Scientist: The target is a nuclear transport factor 2 family protein from Streptomyces inhibens.

Target sequence: MAVDIDQFVDRYIAVWNEPDPVARRRRIAEVWAADAVELTPEARYQGLEALEERVTSAHNQLVRDGGHLFRSAGDATAHHGAVSFTTHMIPAAGGAIAWTGRTFATLDEDRRIRYEYQFTVDLTKAPA

Starting nanobody, numbered sequentially: EVQLVESGGGLVQAGGSLRLSCVASGITGGIYFMAWYRQPPGNERDWVATIIRDYIRFADSVKGRFTVSRDNAKNTLYLQMNSLEPEDTATYYCWDFFRHIWGQGTLVTVSS

This is the structural model for those sequences.
């Protein structure tokens, strides 16, 4: 169970880092259900075509051109067909974390994402 | 109806400065995770900068000459371009990560 969830998160992260558009499309279909919905703070993406456009644009702008990589924080947990995990975006050449996102997702019977909520985590806020 | 509108482009002599604006309209969450790109005549779009809250990363070709700032009250992202060179001639675009949208661009021409 825990090993499987770490592998799931690795496959999820690999989508965003995948430089080959054909392989990226294949990976998207392996991670998201055909009717999947991703909700970000500002937008809703439904279906594999919308997700491919979103992932491709983010990859091109942030990874390919912007010199970043996405990585797991290693904190994935899962129960009752839901998964929660944290992703960092870091400069590929090293340095401080540029962005942190927290994902909550529900999975279908084939362990593909059906609903995904993407949150931005503000790492500059200190605990009280 | 969410839109990004760039402005501030124009003709400038080499060594001069320009300040570009990118105004976001029809939004509710502010501008948070943005990028600047530019497209030289006859070429592909080139990355200029990534801006995420206080994190800012520039392409090597513009480091030390370009800076960015943000006015959240006006939902406006700024690109300050100093010590301009003819190679900086391009249409400049802003891009919003979460909304997955581009602006229409503003043309900057740097003459020698």

Colleague: All structures and binding outcomes here are predictions, with no experiment behind them.

Scientist: Is I31L with F33T in the binder deleterious to binding?

Colleague: Yes, it is predicted to be severely deleterious. In CDR1, Ile31 has no steady contact, but Phe33 rests on the target's Leu62, Met89 and Trp99. Threonine may cover that hydrophobic patch poorly, though no reliable pose emerges and neither substitution is tested alone.

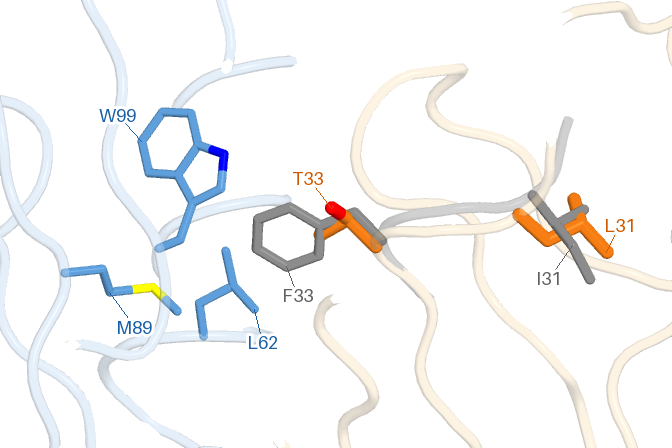
F33T and I31L laid onto the earlier pose, with old side chains gray, new ones orange, and target Leu62, Met89 and Trp99 blue. These views use one predicted model apiece and draw its polar contacts as dashes; the text follows the consensus of the predictions, so the two can differ.

Scientist: Would Y32L with Y55W strengthen the binder's grip?

Colleague: No, the predicted grip is far weaker, with no convincing pose. Binder Tyr32 touches target Thr120, while Tyr55 in CDR2 hydrogen-bonds to target His68 and lies against Pro91 and Ala98. Tryptophan is bulkier and lacks the hydroxyl, so it may fit there badly.

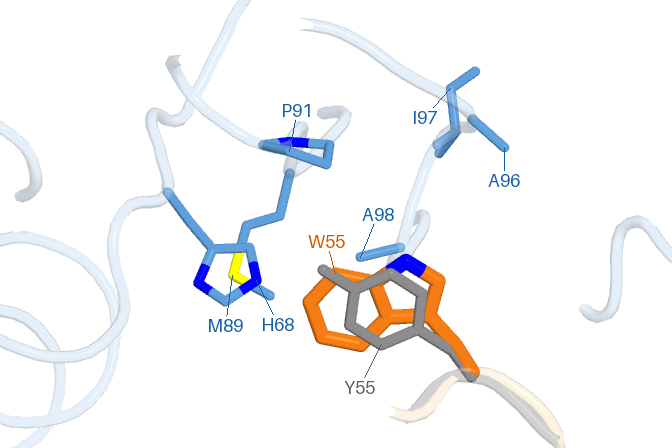
Y55W laid onto the earlier pose, near target His68, Pro91 and Ala98.

Scientist: Does R57Q with W95Y leave affinity intact?

Colleague: No, predicted affinity drops sharply. Arg57 in CDR2 hydrogen-bonds to the backbone of target Gly66, and Trp95 in CDR3 covers a helical stretch of the target, bonding to Ser57. Both replacements have less reach, a possible cause, but the candidate cannot be placed reliably.

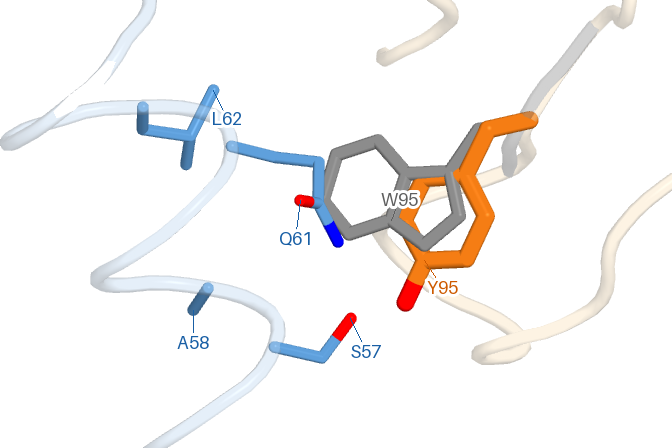
W95Y laid onto the earlier pose, near target Ser57, Ala58, Gln61 and Leu62.

Scientist: Is R53G with F98Y deleterious?

Colleague: Yes, strongly so in the prediction, which finds no dependable pose. Glycine cannot keep the salt bridge from binder Arg53 to target Asp122. Phe98 in CDR3 sits against target Pro41 and Glu42, where an added hydroxyl may be hard to accommodate.

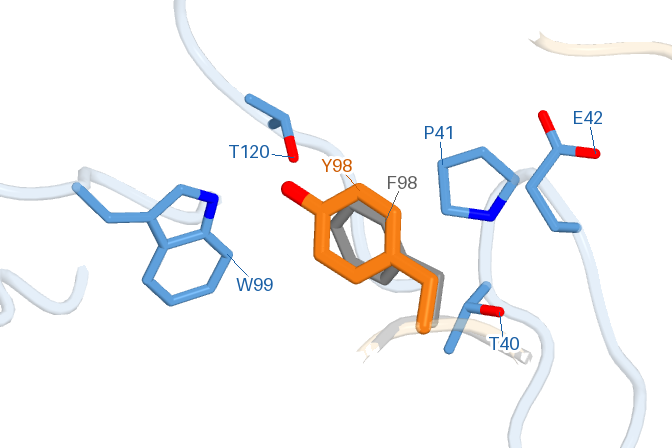
F98Y laid onto the earlier pose, near target Pro41, Glu42 and Trp99.

Scientist: Would Y32S with H100Q strengthen the grip?

Colleague: Yes, predicted binding strengthens, and this becomes the running best. Binder Ser32 gives up the contact with target Thr120. In CDR3, Gln100 keeps histidine's hydrogen bond to target Ser57 and its packing against Tyr45 and Arg54. These contacts do not explain the gain.

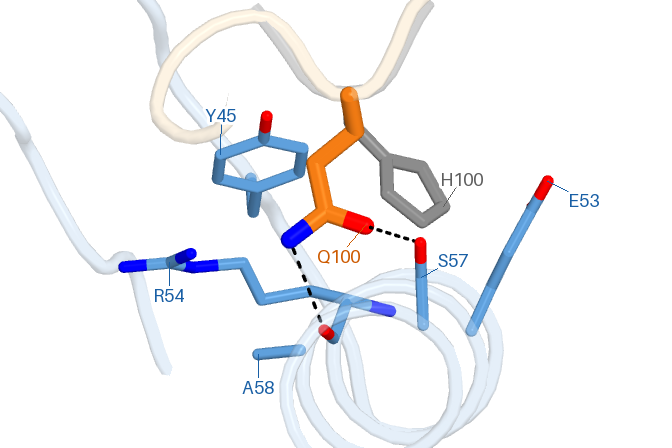
H100Q beside target Tyr45, Arg54 and Ser57.

Scientist: Does R57N with F98P leave affinity intact?

Colleague: No, computed affinity falls steeply, and the pose is unresolved. Binder Phe98 touches target Thr40, Pro41, Glu42 and Trp99, and makes a backbone hydrogen bond with target Tyr45. Proline removes the aromatic ring and constrains the loop, while binder Asn57 may fall short of target Gly66.

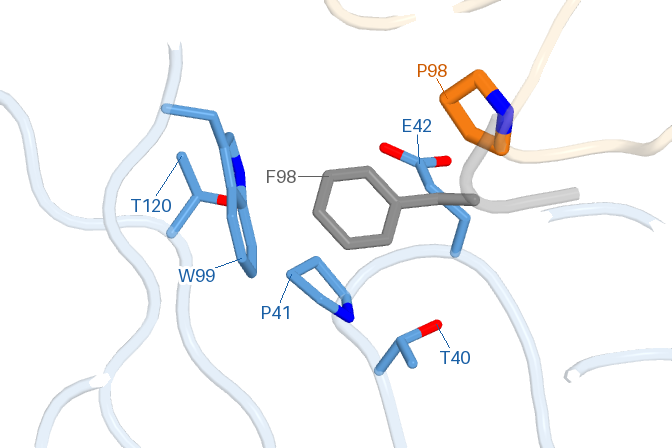
F98P beside target Thr40, Pro41, Glu42 and Trp99.

Scientist: Is W95L with R99K deleterious?

Colleague: No, it is predicted to be advantageous, and both CDR3 substitutions join the running best. Leu95 still touches target Gln61, while Lys99 only grazes target Glu42, losing arginine's salt bridge. The pose shifts: binder Ile52 gains target His68 and Met89, and binder Thr50 gains target Gly66, although some contacts go, including binder Phe33 with target Leu62. The benefit may come from this reseating.

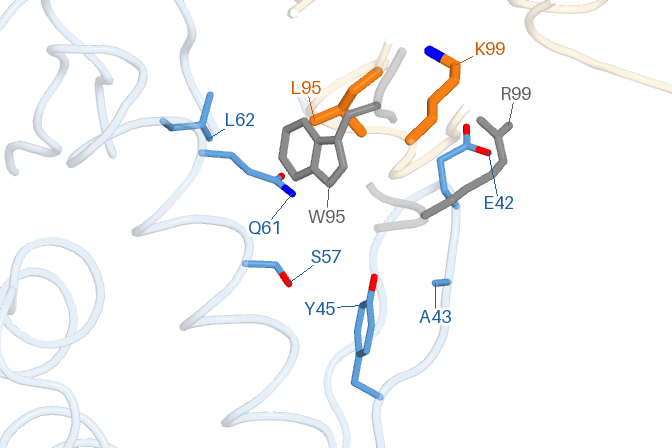
W95L and R99K beside target Glu42, Gln61 and Leu62.

Scientist: Would T28G, I31L and Y55H together strengthen the grip?

Colleague: No, predicted binding stays roughly where it was, so the running best stands. Binder positions 28 and 31 make no lasting contact before or after. Binder His55 keeps tyrosine's contact with target His68 but loses Pro91, apparently at little net cost.

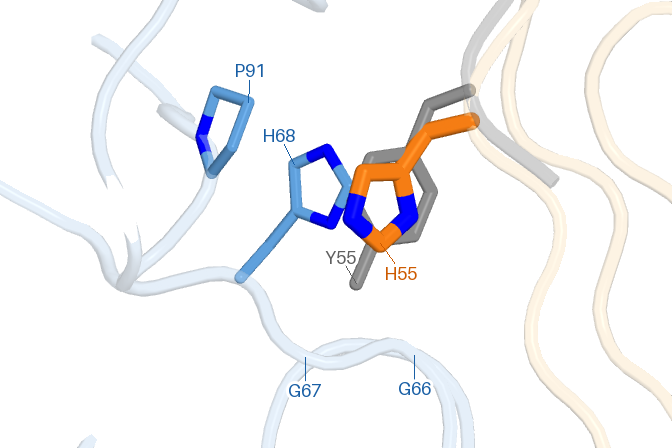
Y55H beside target His68 and Pro91.

Scientist: Do T50V, R53K and F98Y leave affinity intact?

Colleague: No, modelled affinity drops greatly, and no trustworthy pose remains. In the running best, Thr50 touches target Gly66, and binder Arg53 bonds to the backbone of target Ala98. Binder Phe98 now lies against target Leu62, Met89 and Trp99. That greasy patch may disfavor a hydroxyl, but any of the substitutions could contribute.

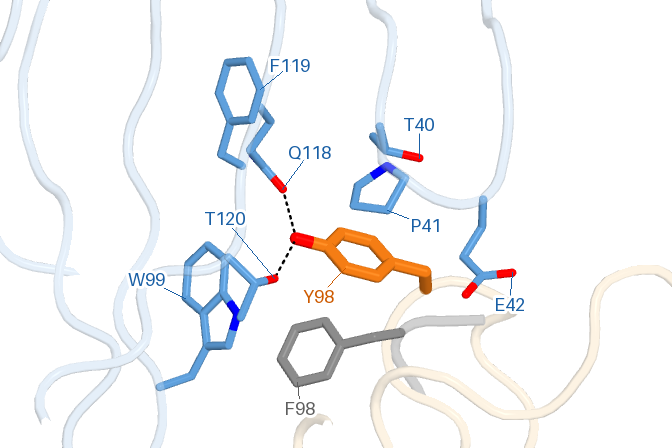
F98Y beside target Pro41, Glu42, Trp99 and Thr120.

Scientist: Are G30N, Y55H and F97I deleterious together?

Colleague: No, they are predicted to help, and this candidate becomes the running best. Binder position 30 still has no steady contact, and His55 here retains both target His68 and Pro91. In CDR3, Ile97 keeps phenylalanine's contact with target Leu62 but releases Gln61. Binder Ile52 and Arg57 gain packing against target Gly66, so CDR2 may settle more closely, though no single substitution can take the credit.

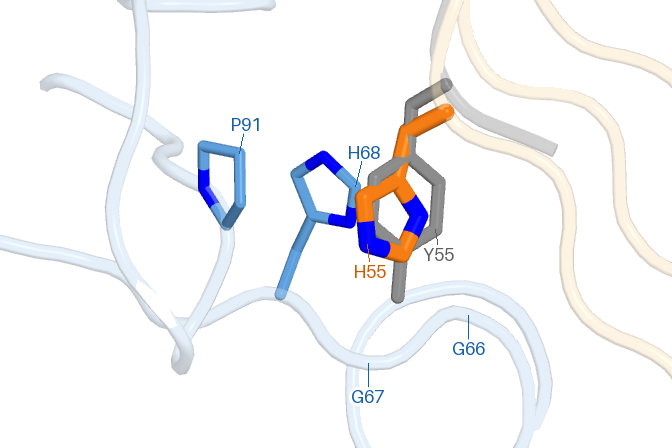
Y55H beside target Gly66, His68 and Pro91.

Scientist: Would R57K with I97F strengthen the grip?

Colleague: No, the predicted grip weakens drastically, leaving the pose uncertain. Binder Arg57 now bonds to the backbones of target Arg64 and Asp65 and lies along Gly66 and Gly67. Lysine keeps the charge but lacks the branched set of hydrogen-bond donors, which may matter here. Restoring binder Phe97 also adds bulk beside target Leu62.

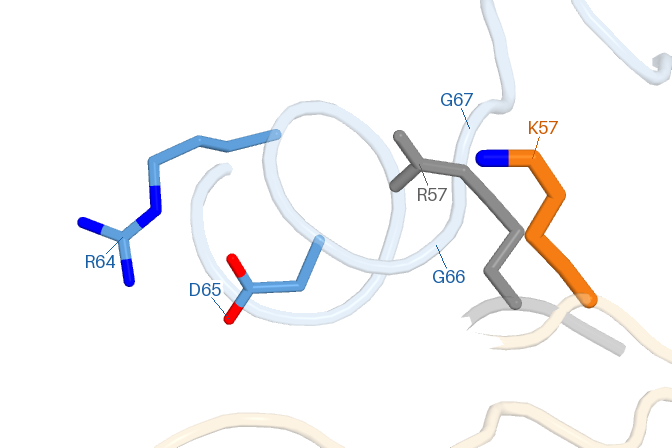
R57K beside target Arg64, Asp65, Gly66 and Gly67.

Scientist: Does R57N with I97V leave affinity intact?

Colleague: No, predicted affinity drops. Binder Asn57 keeps the backbone bond to target Asp65 but loses Arg64, Gly66 and Gly67. Binder Val97 still touches target Leu62. The contacts suggest that asparagine is too short, although valine's effect is not separated out.

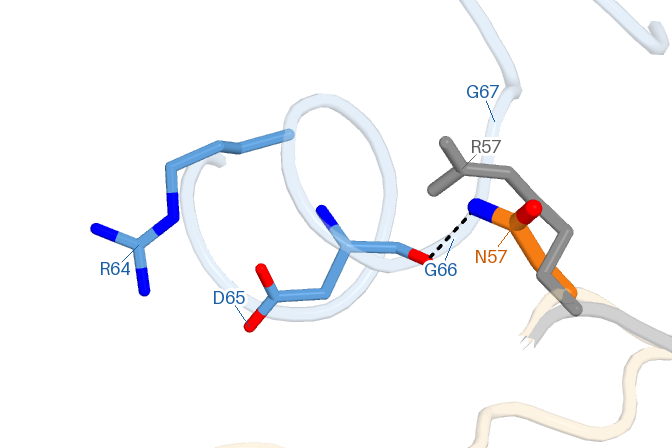
R57N beside target Arg64, Asp65, Gly66 and Gly67.

Scientist: Is L95W with F98M deleterious?

Colleague: Yes, it is expected to be. Binder Trp95 adds a hydrogen bond to target Gln61, but binder Met98 loses target Leu62 while keeping Trp99. Hydrogen bonds from binder Tyr37 to target Asp65 and from binder Gln100 to target Gln61 also disappear. New packing elsewhere apparently fails to compensate.

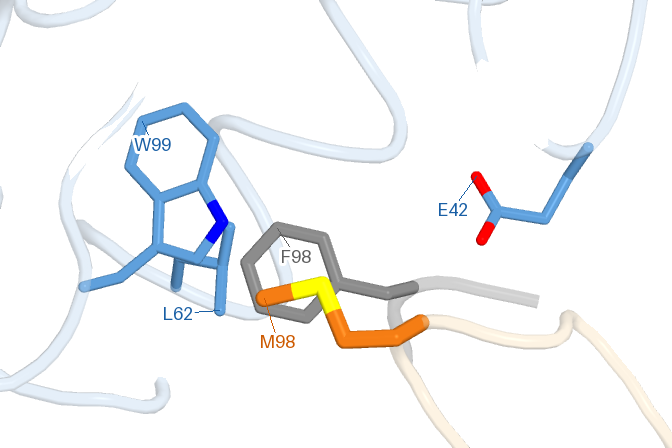
F98M beside target Glu42, Leu62 and Trp99.

Scientist: Would H55M, R57L and I97L strengthen the grip?

Colleague: No, computed binding is far weaker, without a credible pose. Leucine's side chain cannot make the hydrogen bonds that binder Arg57 offers the target backbone. The other substitutions may disturb how binder His55 fits target His68 and Pro91, and how binder Ile97 fits target Leu62.

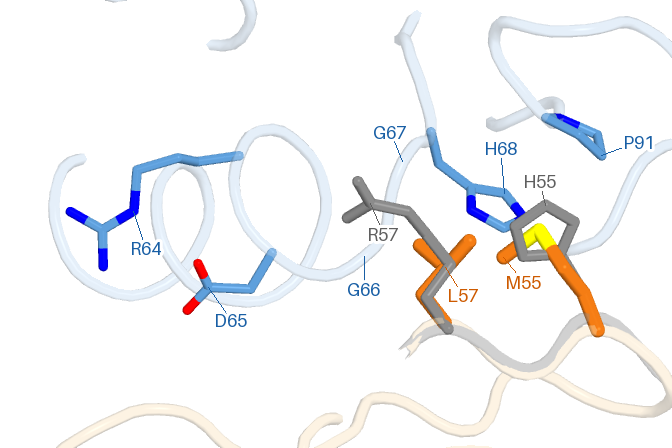
H55M and R57L laid onto the earlier pose, near target Arg64, Asp65, His68 and Pro91.

Scientist: Do F33Y, R57K and F98Y leave affinity intact?

Colleague: No, predicted affinity falls a long way. The pose shifts, and binder Tyr33 keeps target Trp99 but loses Ala98. Binder Lys57 merely brushes target Asp65, Gly66 and Gly67. Binder Tyr98 leaves target Leu62 and Trp99 for Pro41 and a hydrogen bond to Thr120, perhaps because its hydroxyl favors a polar partner.

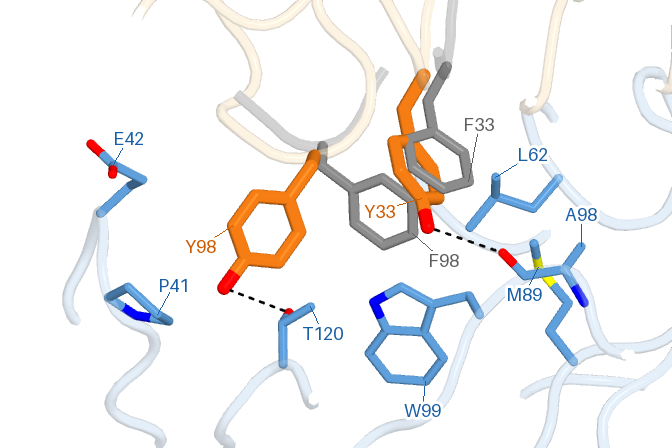
F98Y and F33Y beside target Pro41, Leu62, Trp99 and Thr120.

Scientist: Is R53W with L95N deleterious?

Colleague: Yes, the predicted loss is large. Binder Trp53 touches target Asp122, giving up arginine's packing and backbone bond with target Ala98. Binder Asn95 trades packing against target Gln61 for a hydrogen bond. Binder Phe33 also loses target Ala98, and binder Ile52 loses target Gly66, suggesting a wider loosening.

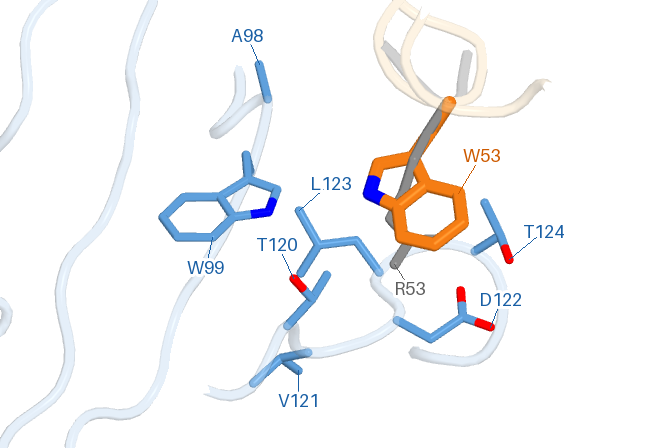
R53W with the old binder laid onto the new pose, near target Ala98 and Asp122.

Scientist: Would R57M with F98A strengthen the grip?

Colleague: No, the modelled grip is much weaker, and no clear pose forms. Methionine cannot replace binder Arg57's bonds to target Arg64 and Asp65, and alanine removes the ring that covers target Leu62 and Trp99. Either loss could be responsible.

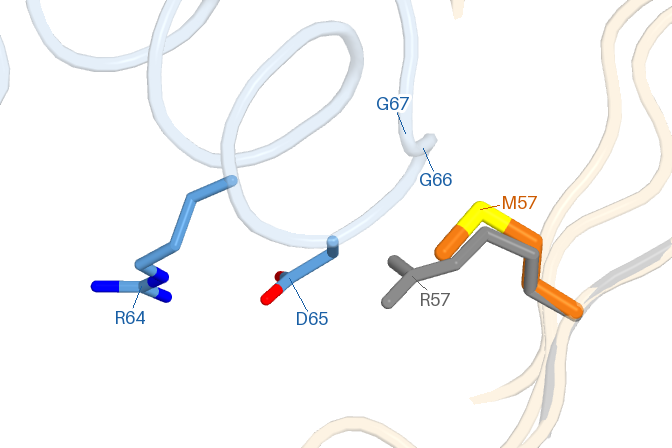
R57M laid onto the earlier pose, near target Arg64, Asp65, Gly66 and Gly67.

Scientist: Which design is best overall?

Colleague: The one carrying G30N, Y32S, Y55H, W95L, F97I, R99K and H100Q. It is predicted to be far better than the start, with a confidently modelled interface.

Its sequence: EVQLVESGGGLVQAGGSLRLSCVASGITGNISFMAWYRQPPGNERDWVATIIRDHIRFADSVKGRFTVSRDNAKNTLYLQMNSLEPEDTATYYCLDIFKQIWGQGTLVTVSS

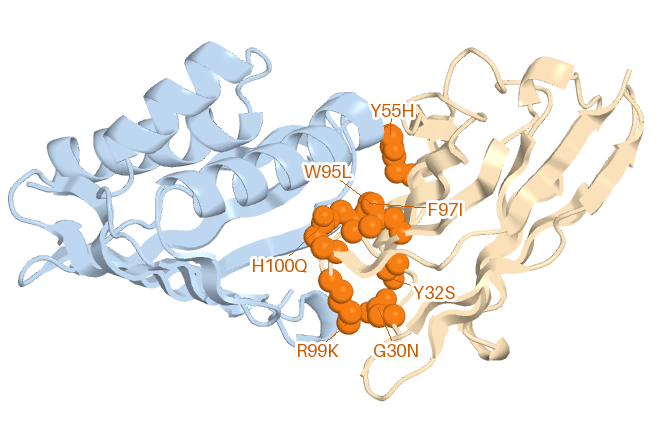
The whole final complex, with the target pale blue, the binder pale orange and side chains that differ from the start as orange spheres.

Scientist: What does this target want from a binder?

Colleague: The predictions favor hydrophobic cover for target Leu62, Met89, Ala98 and Trp99, supplied by the binder's aromatic Phe33 and Phe98 and aliphatic Ile52 and Ile97. Binder Leu95 suits target Gln61, and a ring such as binder His55 suits target His68 and Pro91.

Around that patch, they favor arginines that reach the target's backbone: binder Arg53 to target Ala98, and binder Arg57 to target Arg64 and Asp65. The binder's framework Tyr37 and CDR3 Gln100 add hydrogen bonds to target Asp65 and Gln61, respectively.

They argue most consistently against replacing binder Arg57 or Phe98, even with lysine or tyrosine, and also against altering Phe33 or Arg53. An extra hydrogen bond does not appear to repay lost packing. Because the substitutions all come in combinations, these preferences for individual positions remain inferences.